# Editing a minibinder against a DUF2059 protein

The starting design is a 69-residue helical minibinder that lays its first helix across a methionine-rich surface of the target, a DUF2059 domain-containing protein from Marivita.

Target sequence: MKHVLSIVLFVTLPISALAETQLERLETISEQMTSGMFEAMIRMVEKEGGNPAPLRDAIPDSTWNDVYRDAGACLLDRYTNASSASVVDDMLDRMEAFIPQIAEMDLETMEEDTDFLPEGISEEFSLQVNSECGLTNLMMERMEESGFMAAMMQSMMEIDAQ

Starting design: MKKRPKAFRRLHLAFAGMYLNKAEREGPPEDLPELRRIRALLEAAERNGADEEEYDAVRDALKAFERRR

The binder's Phe8, Leu11, Phe15 and Met18 rest against target methionines, while Arg4, Arg10 and His12 make polar contacts with acidic target residues. All structures and binding effects here are computed, not measured, and may be mistaken.

Each variant edits the working design, the best binder so far, and is compared with it.

## 1. What do asparagine in place of Arg10 and aspartate in place of Leu11 do?

Predicted binding is greatly reduced, and no reliable pose emerges. On helix 1, Arg10 forms a salt bridge with target Glu111, and Leu11 touches target Met41 and Leu107. Putting a charge against those oily side chains is a plausible cause.

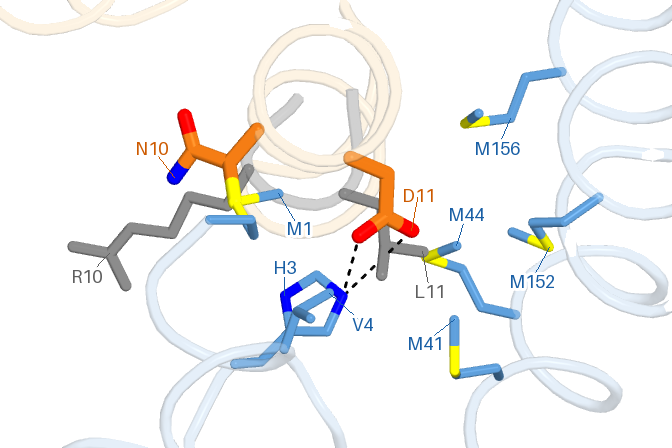
Asp11 and Asn10 with target residues including Met41, Met44 and Met152; old side chains are gray, new ones orange and target residues blue. Here and below, any dashes link polar atoms that lie close in one sampled model; some don't hold up in repeat predictions, and the text doesn't count them.

## 2. How does methionine in place of His12 fare, with phenylalanine in place of Tyr55?

This variant is expected to be a much stronger binder and becomes the working design. Met12 keeps the histidine's contact with target Met156 but gives up its hydrogen bond to target Asp160, which now pairs with binder Arg47. A flexible, nonpolar side chain probably suits the methionine surface. Position 55, on helix 3, has no lasting target contact either way, though its share of the gain is unknown.

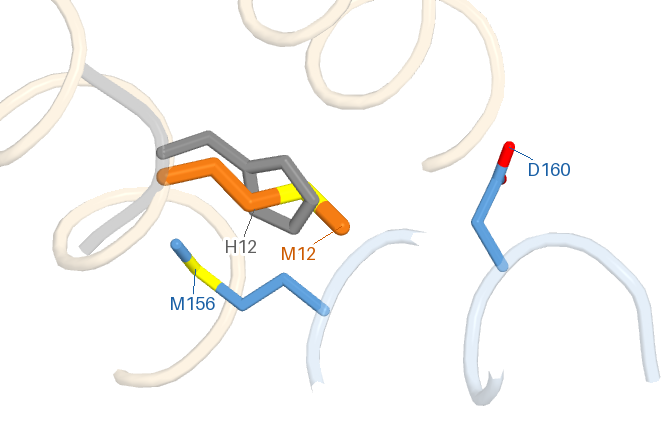
Methionine in place of His12, with target Met156 and Asp160.

## 3. What follows from valine in place of Phe8 and methionine in place of Tyr19?

The pair is predicted to be strongly deleterious, leaving the pose uncertain. Phe8 spans target Met44, Glu48, Met156 and Ile159, a reach valine probably cannot match. The other edit removes a ring from target Met140 and Met149.

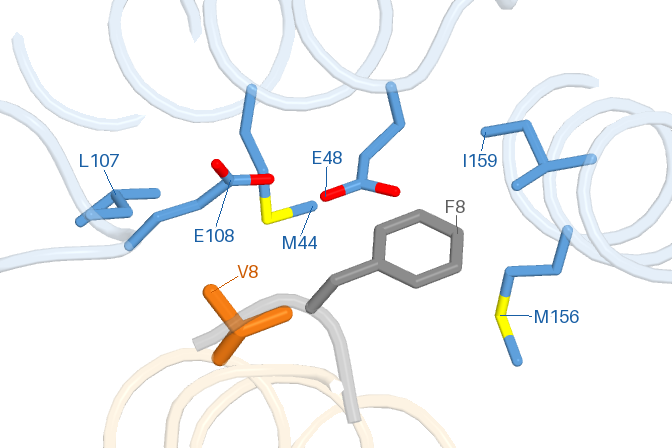
Valine in place of Phe8, with target Met44, Glu48, Met156 and Ile159.

## 4. What about tyrosine in place of Phe15 and isoleucine in place of Asn48?

The variant is predicted to bind far more weakly, with no dependable placement. Phe15 sits among target Met41, Met143, Phe148, Met149, Met152 and Met156, where a hydroxyl may lack a hydrogen-bonding partner. On helix 2, isoleucine cannot reproduce Asn48's hydrogen bond to target Asp160.

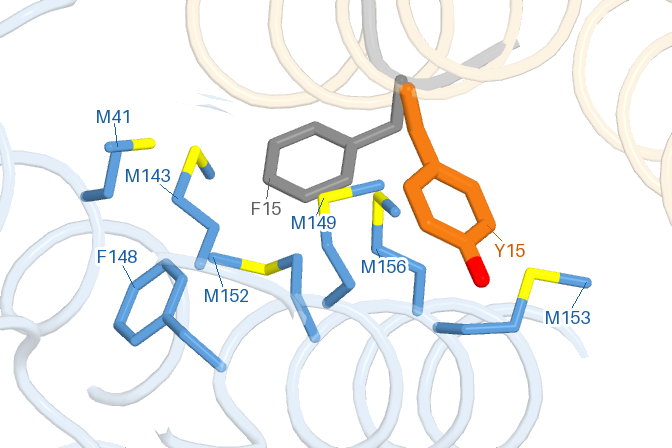
Tyrosine in place of Phe15, overlaid on the earlier pose, with target Met41, Phe148 and Met152.

## 5. How do lysine in place of Leu11 and leucine in place of Phe15 compare?

Predicted binding is sharply reduced, and the complex cannot be modelled reliably. Lysine brings a charge to a position touching target Met41 and Met152. Leucine is nonpolar, but may fill the neighbouring pocket less well than a flat ring.

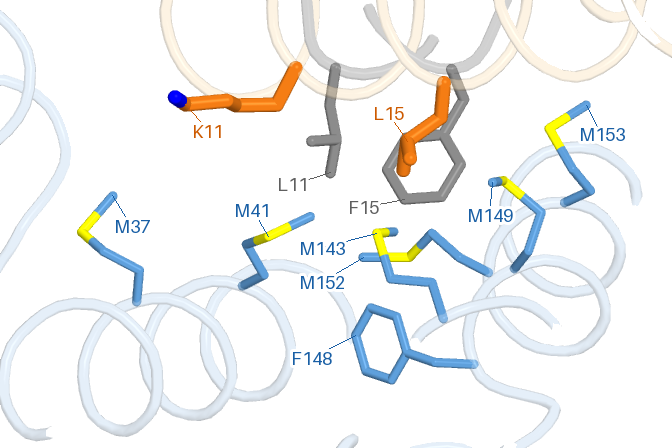
Lys11 and Leu15, with target Met41, Met143, Phe148 and Met152.

## 6. What happens with isoleucine in place of Phe8 and lysine in place of Met18?

A much weaker binder is expected, again without a trustworthy pose. Isoleucine keeps position 8 oily but is smaller and branched, while lysine puts a charge where Met18 meets target Met143 and Met149. Either could be responsible.

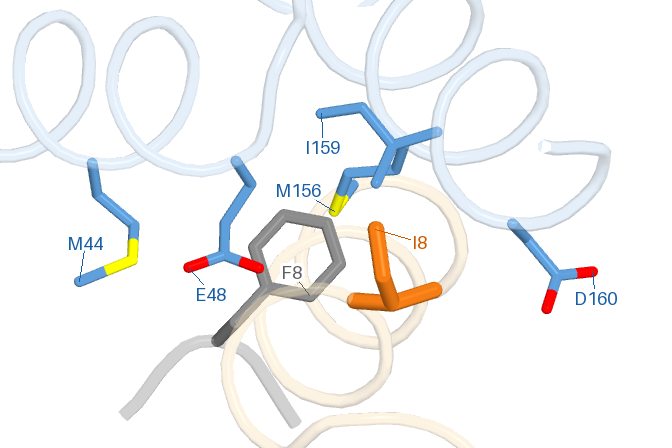
Isoleucine in place of Phe8, overlaid on the earlier pose, with target Met44, Met156 and Ile159.

## 7. What comes of serine in place of Phe8 and leucine in place of Lys22?

These edits are predicted to be highly deleterious. Ser8 only grazes target Met44 and Glu108, and Leu22 touches target Glu144 without lysine's salt bridge. The binder shifts, and its Arg4 lets go of target Glu48 and Ile159. The losses with valine, isoleucine and serine suggest that position 8 needs its ring, although each came with another edit.

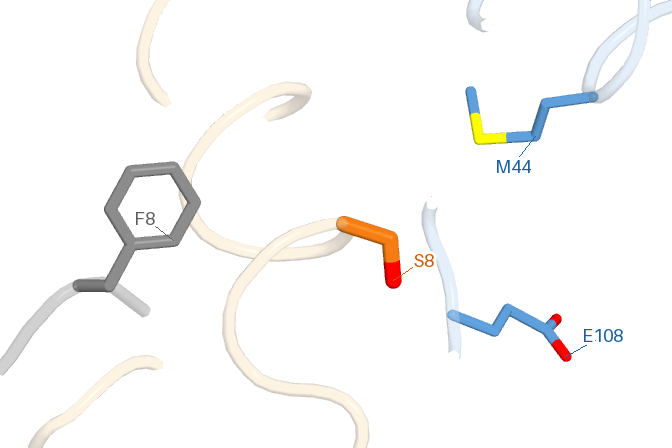
Serine in place of Phe8, with target Met44 and Glu108 and the old binder overlaid on the new pose.

## 8. What is the effect of phenylalanine in place of Leu11 and serine in place of Lys22?

Predicted binding is reduced. In a shifted pose, Phe11 meets target Met44 and Leu107 instead of Met41 and Met152, and Ser22 loses the salt bridge to target Glu144. Position 11 may be sensitive to shape as well as charge.

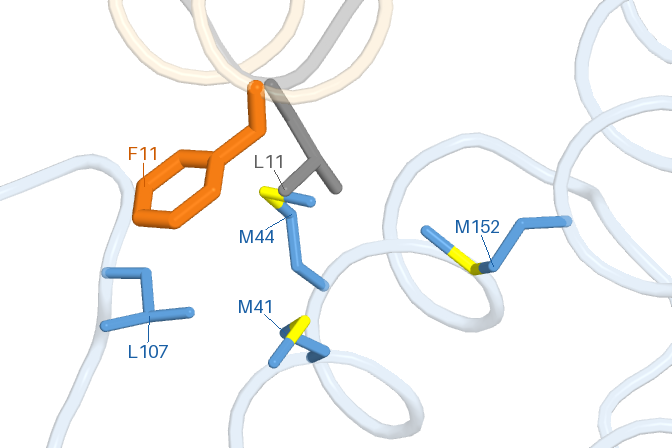
Phenylalanine in place of Leu11, with target Met41, Met44, Leu107 and Met152.

## 9. What do methionine in place of Ala16 and threonine in place of Lys63 do?

The variant is predicted to bind more tightly, and both edits join the working design. Neither old residue has a persistent target contact. Now the pose adjusts, Met16 reaches target Met153 and Met156, and Thr63 on helix 3 meets target Met157. Covering more of the nonpolar surface probably explains the gain.

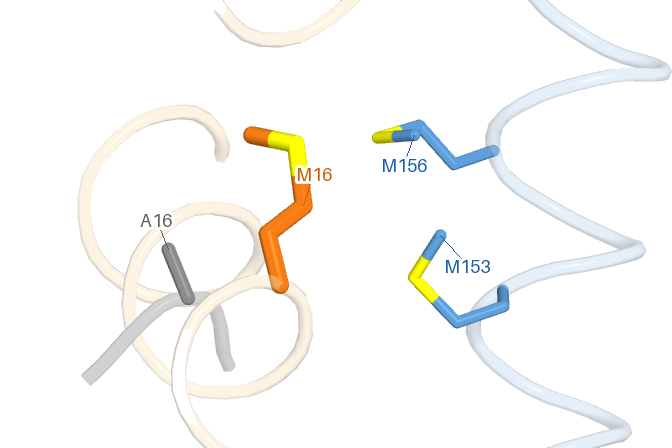
Methionine in place of Ala16, with target Met153 and Met156.

## 10. How does asparagine in place of Lys22 fare, with tryptophan in place of Glu66?

This combination is expected to be a weaker binder. Lys22 by now only brushes target Glu144, and asparagine loses even that. On helix 3, Trp66 touches target Met157 just as glutamate does. These small differences do not clearly explain the result.

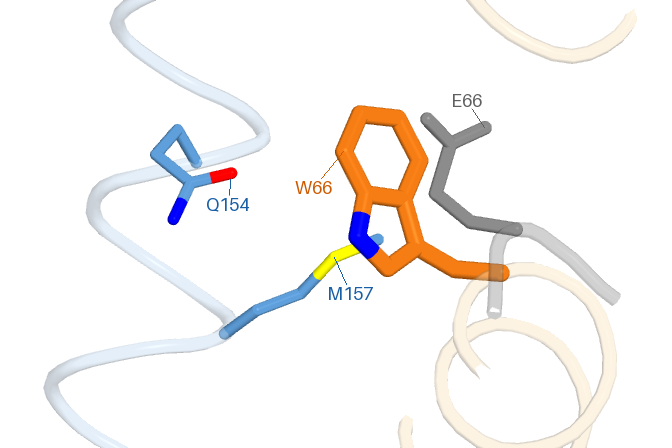
Tryptophan in place of Glu66, with target Gln154 and Met157.

## 11. What about phenylalanine in place of Ala7 and tyrosine in place of Met16?

The edits are predicted to be deleterious. Ala7 lies against target Met44 and Glu108, whereas Phe7 reaches target Met37, Leu107 and Met110. The binder moves, breaking Arg4's hydrogen bonds to the target backbone at Glu48 and Ile159. Tyr16 keeps target Met153 but loses Met156, so new contacts seem to come at the expense of established ones.

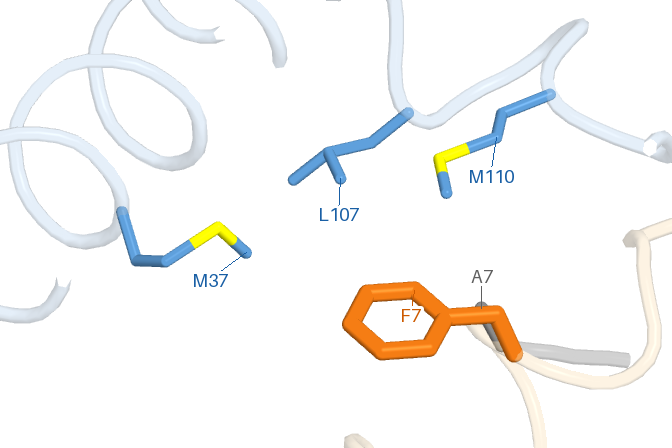
Phenylalanine in place of Ala7, with target Met37, Leu107 and Met110 and the old binder overlaid on the new pose.

## 12. What follows from histidine in place of Phe15 and asparagine in place of Leu62?

Predicted binding is much reduced. As the pose changes, His15 hydrogen-bonds to target Glu144 and touches target Met140, keeping only Met149 from the old pocket. Asn62 on helix 3 loses leucine's contact with target Met153. The polar ring seems a poor match for the oily pocket.

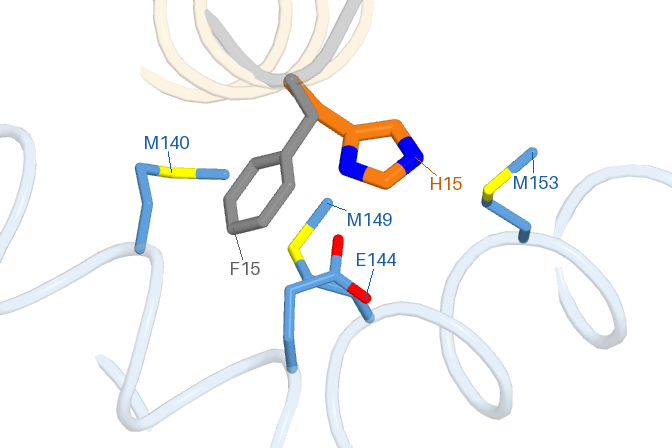
Histidine in place of Phe15, with target Met140, Glu144 and Met149 and the old binder overlaid on the new pose.

## 13. What happens with phenylalanine in place of Arg4 and lysine in place of Met16?

The variant is expected to be a far weaker binder. In the loop before helix 1, Phe4 still touches target Glu48 and Ile159, but cannot supply arginine's salt bridge or hydrogen bonds. Lys16 leaves target Met153 and Met156 and scarcely reaches target Asp160. Each edit appears to mismatch its site.

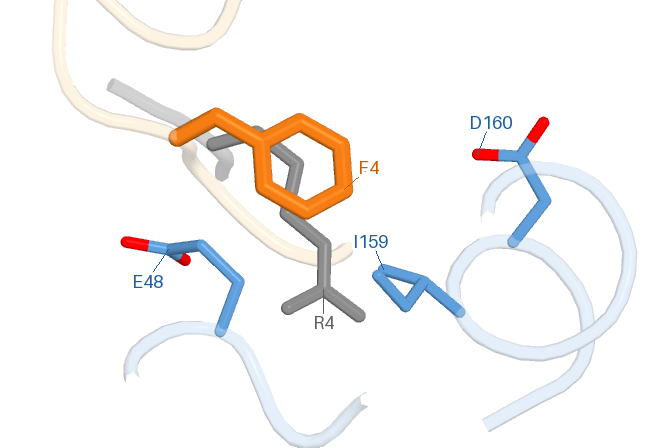
Phenylalanine in place of Arg4, with target Glu48, Ile159 and Asp160.

## 14. How do phenylalanine in place of Ala7 and lysine in place of Asp60 compare?

Together they are predicted to be strongly deleterious. Phe7 again reaches target Met37, Leu107 and Met110, the pose moves, and Arg4 loses its hydrogen bonds to the target backbone. Lys60 on helix 3 removes a like-charge approach to target Asp160 but finds no steady partner, and any relief is apparently outweighed.

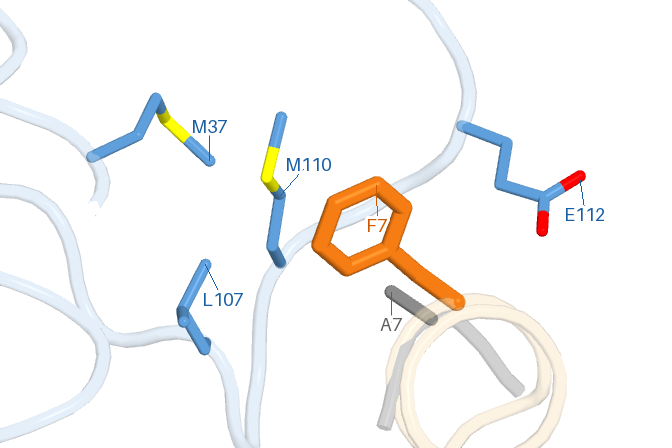
Phenylalanine in place of Ala7, with target Met37, Leu107, Met110 and Glu112 and the old binder overlaid on the new pose.

## 15. What comes of tryptophan in place of Ala7 and leucine in place of Phe15?

This variant is predicted to bind much more weakly. Trp7 finds the same target patch as Phe7, with another shift and the same loss of Arg4's hydrogen bonds, suggesting that bulk here displaces the binder. Leu15 retains only target Met143 from the pocket.

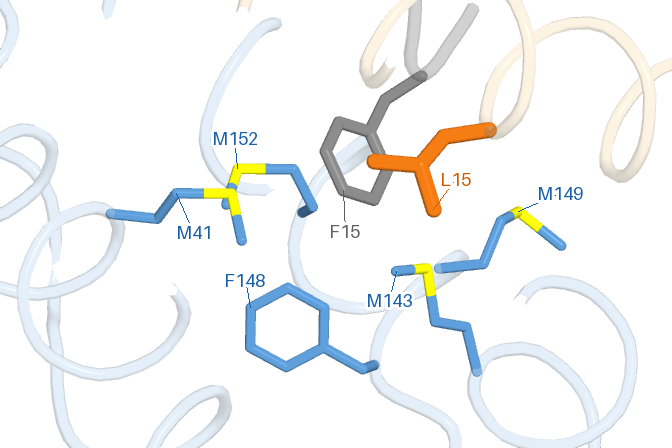
Leucine in place of Phe15, with target Met41, Met143, Phe148, Met149 and Met152.

## 16. What is the effect of glutamate in place of Arg10 and valine in place of Leu62?

Predicted binding is improved, and both edits are kept. Arg10 has only a glancing contact with target Glu111, and Glu10 has no steady one. Val62 touches target Met153 more lightly than leucine does. The contacts do not account for this gain.

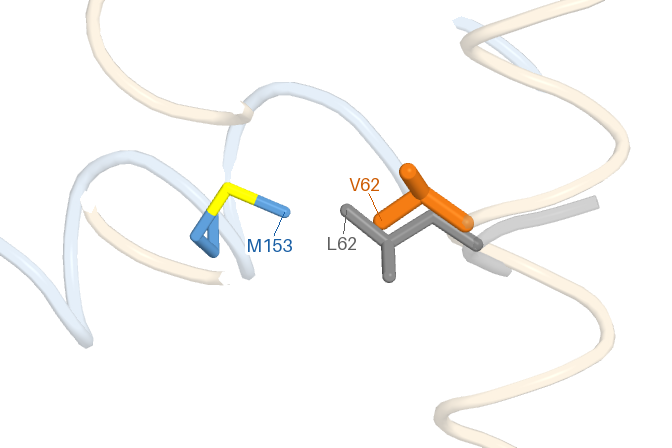
Valine in place of Leu62, with target Met153.

## The resulting design

Variant 16 is the best overall, with predicted binding greatly improved over the start and a confidently modelled interface. It carries Glu10, Met12, Met16, Phe55, Val62 and Thr63.

Final sequence: MKKRPKAFRELMLAFMGMYLNKAEREGPPEDLPELRRIRALLEAAERNGADEEEFDAVRDAVTAFERRR

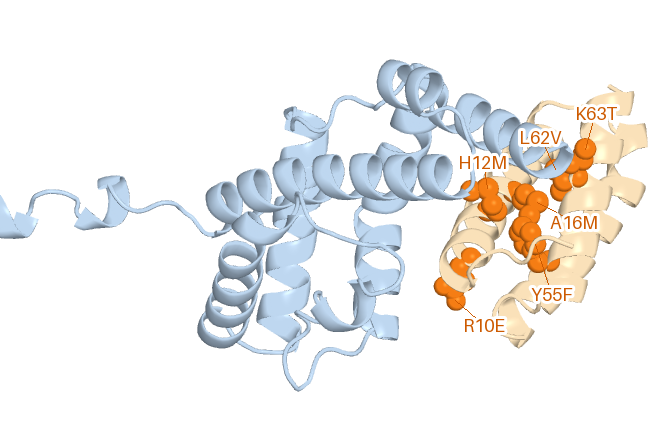
The final complex, with the target pale blue, the binder pale orange and side chains that differ from the start as orange spheres.

## What this target wants

The predictions favor a nonpolar face on helix 1, though paired edits make each position's role an inference. Phe8 covers target Met44 and Ile159, and Phe15 fills the pocket around target Phe148. Leu11 and Met18 add medium-sized oily side chains, while flexible methionines at 12 and 16 cover target Met152, Met153 and Met156.

At the edges, the predictions favor Arg4 holding target Glu48 and the backbone of Ile159, a small residue at 7, and Thr63 against target Met157. Lys22 is worth keeping, since every variant replacing it is predicted to bind more weakly, though the reason is unclear.

They argue against charges at binder positions 11, 16 and 18, smaller side chains at 8 and 15, polar rings at 15, and large rings at 7, 11 and 16.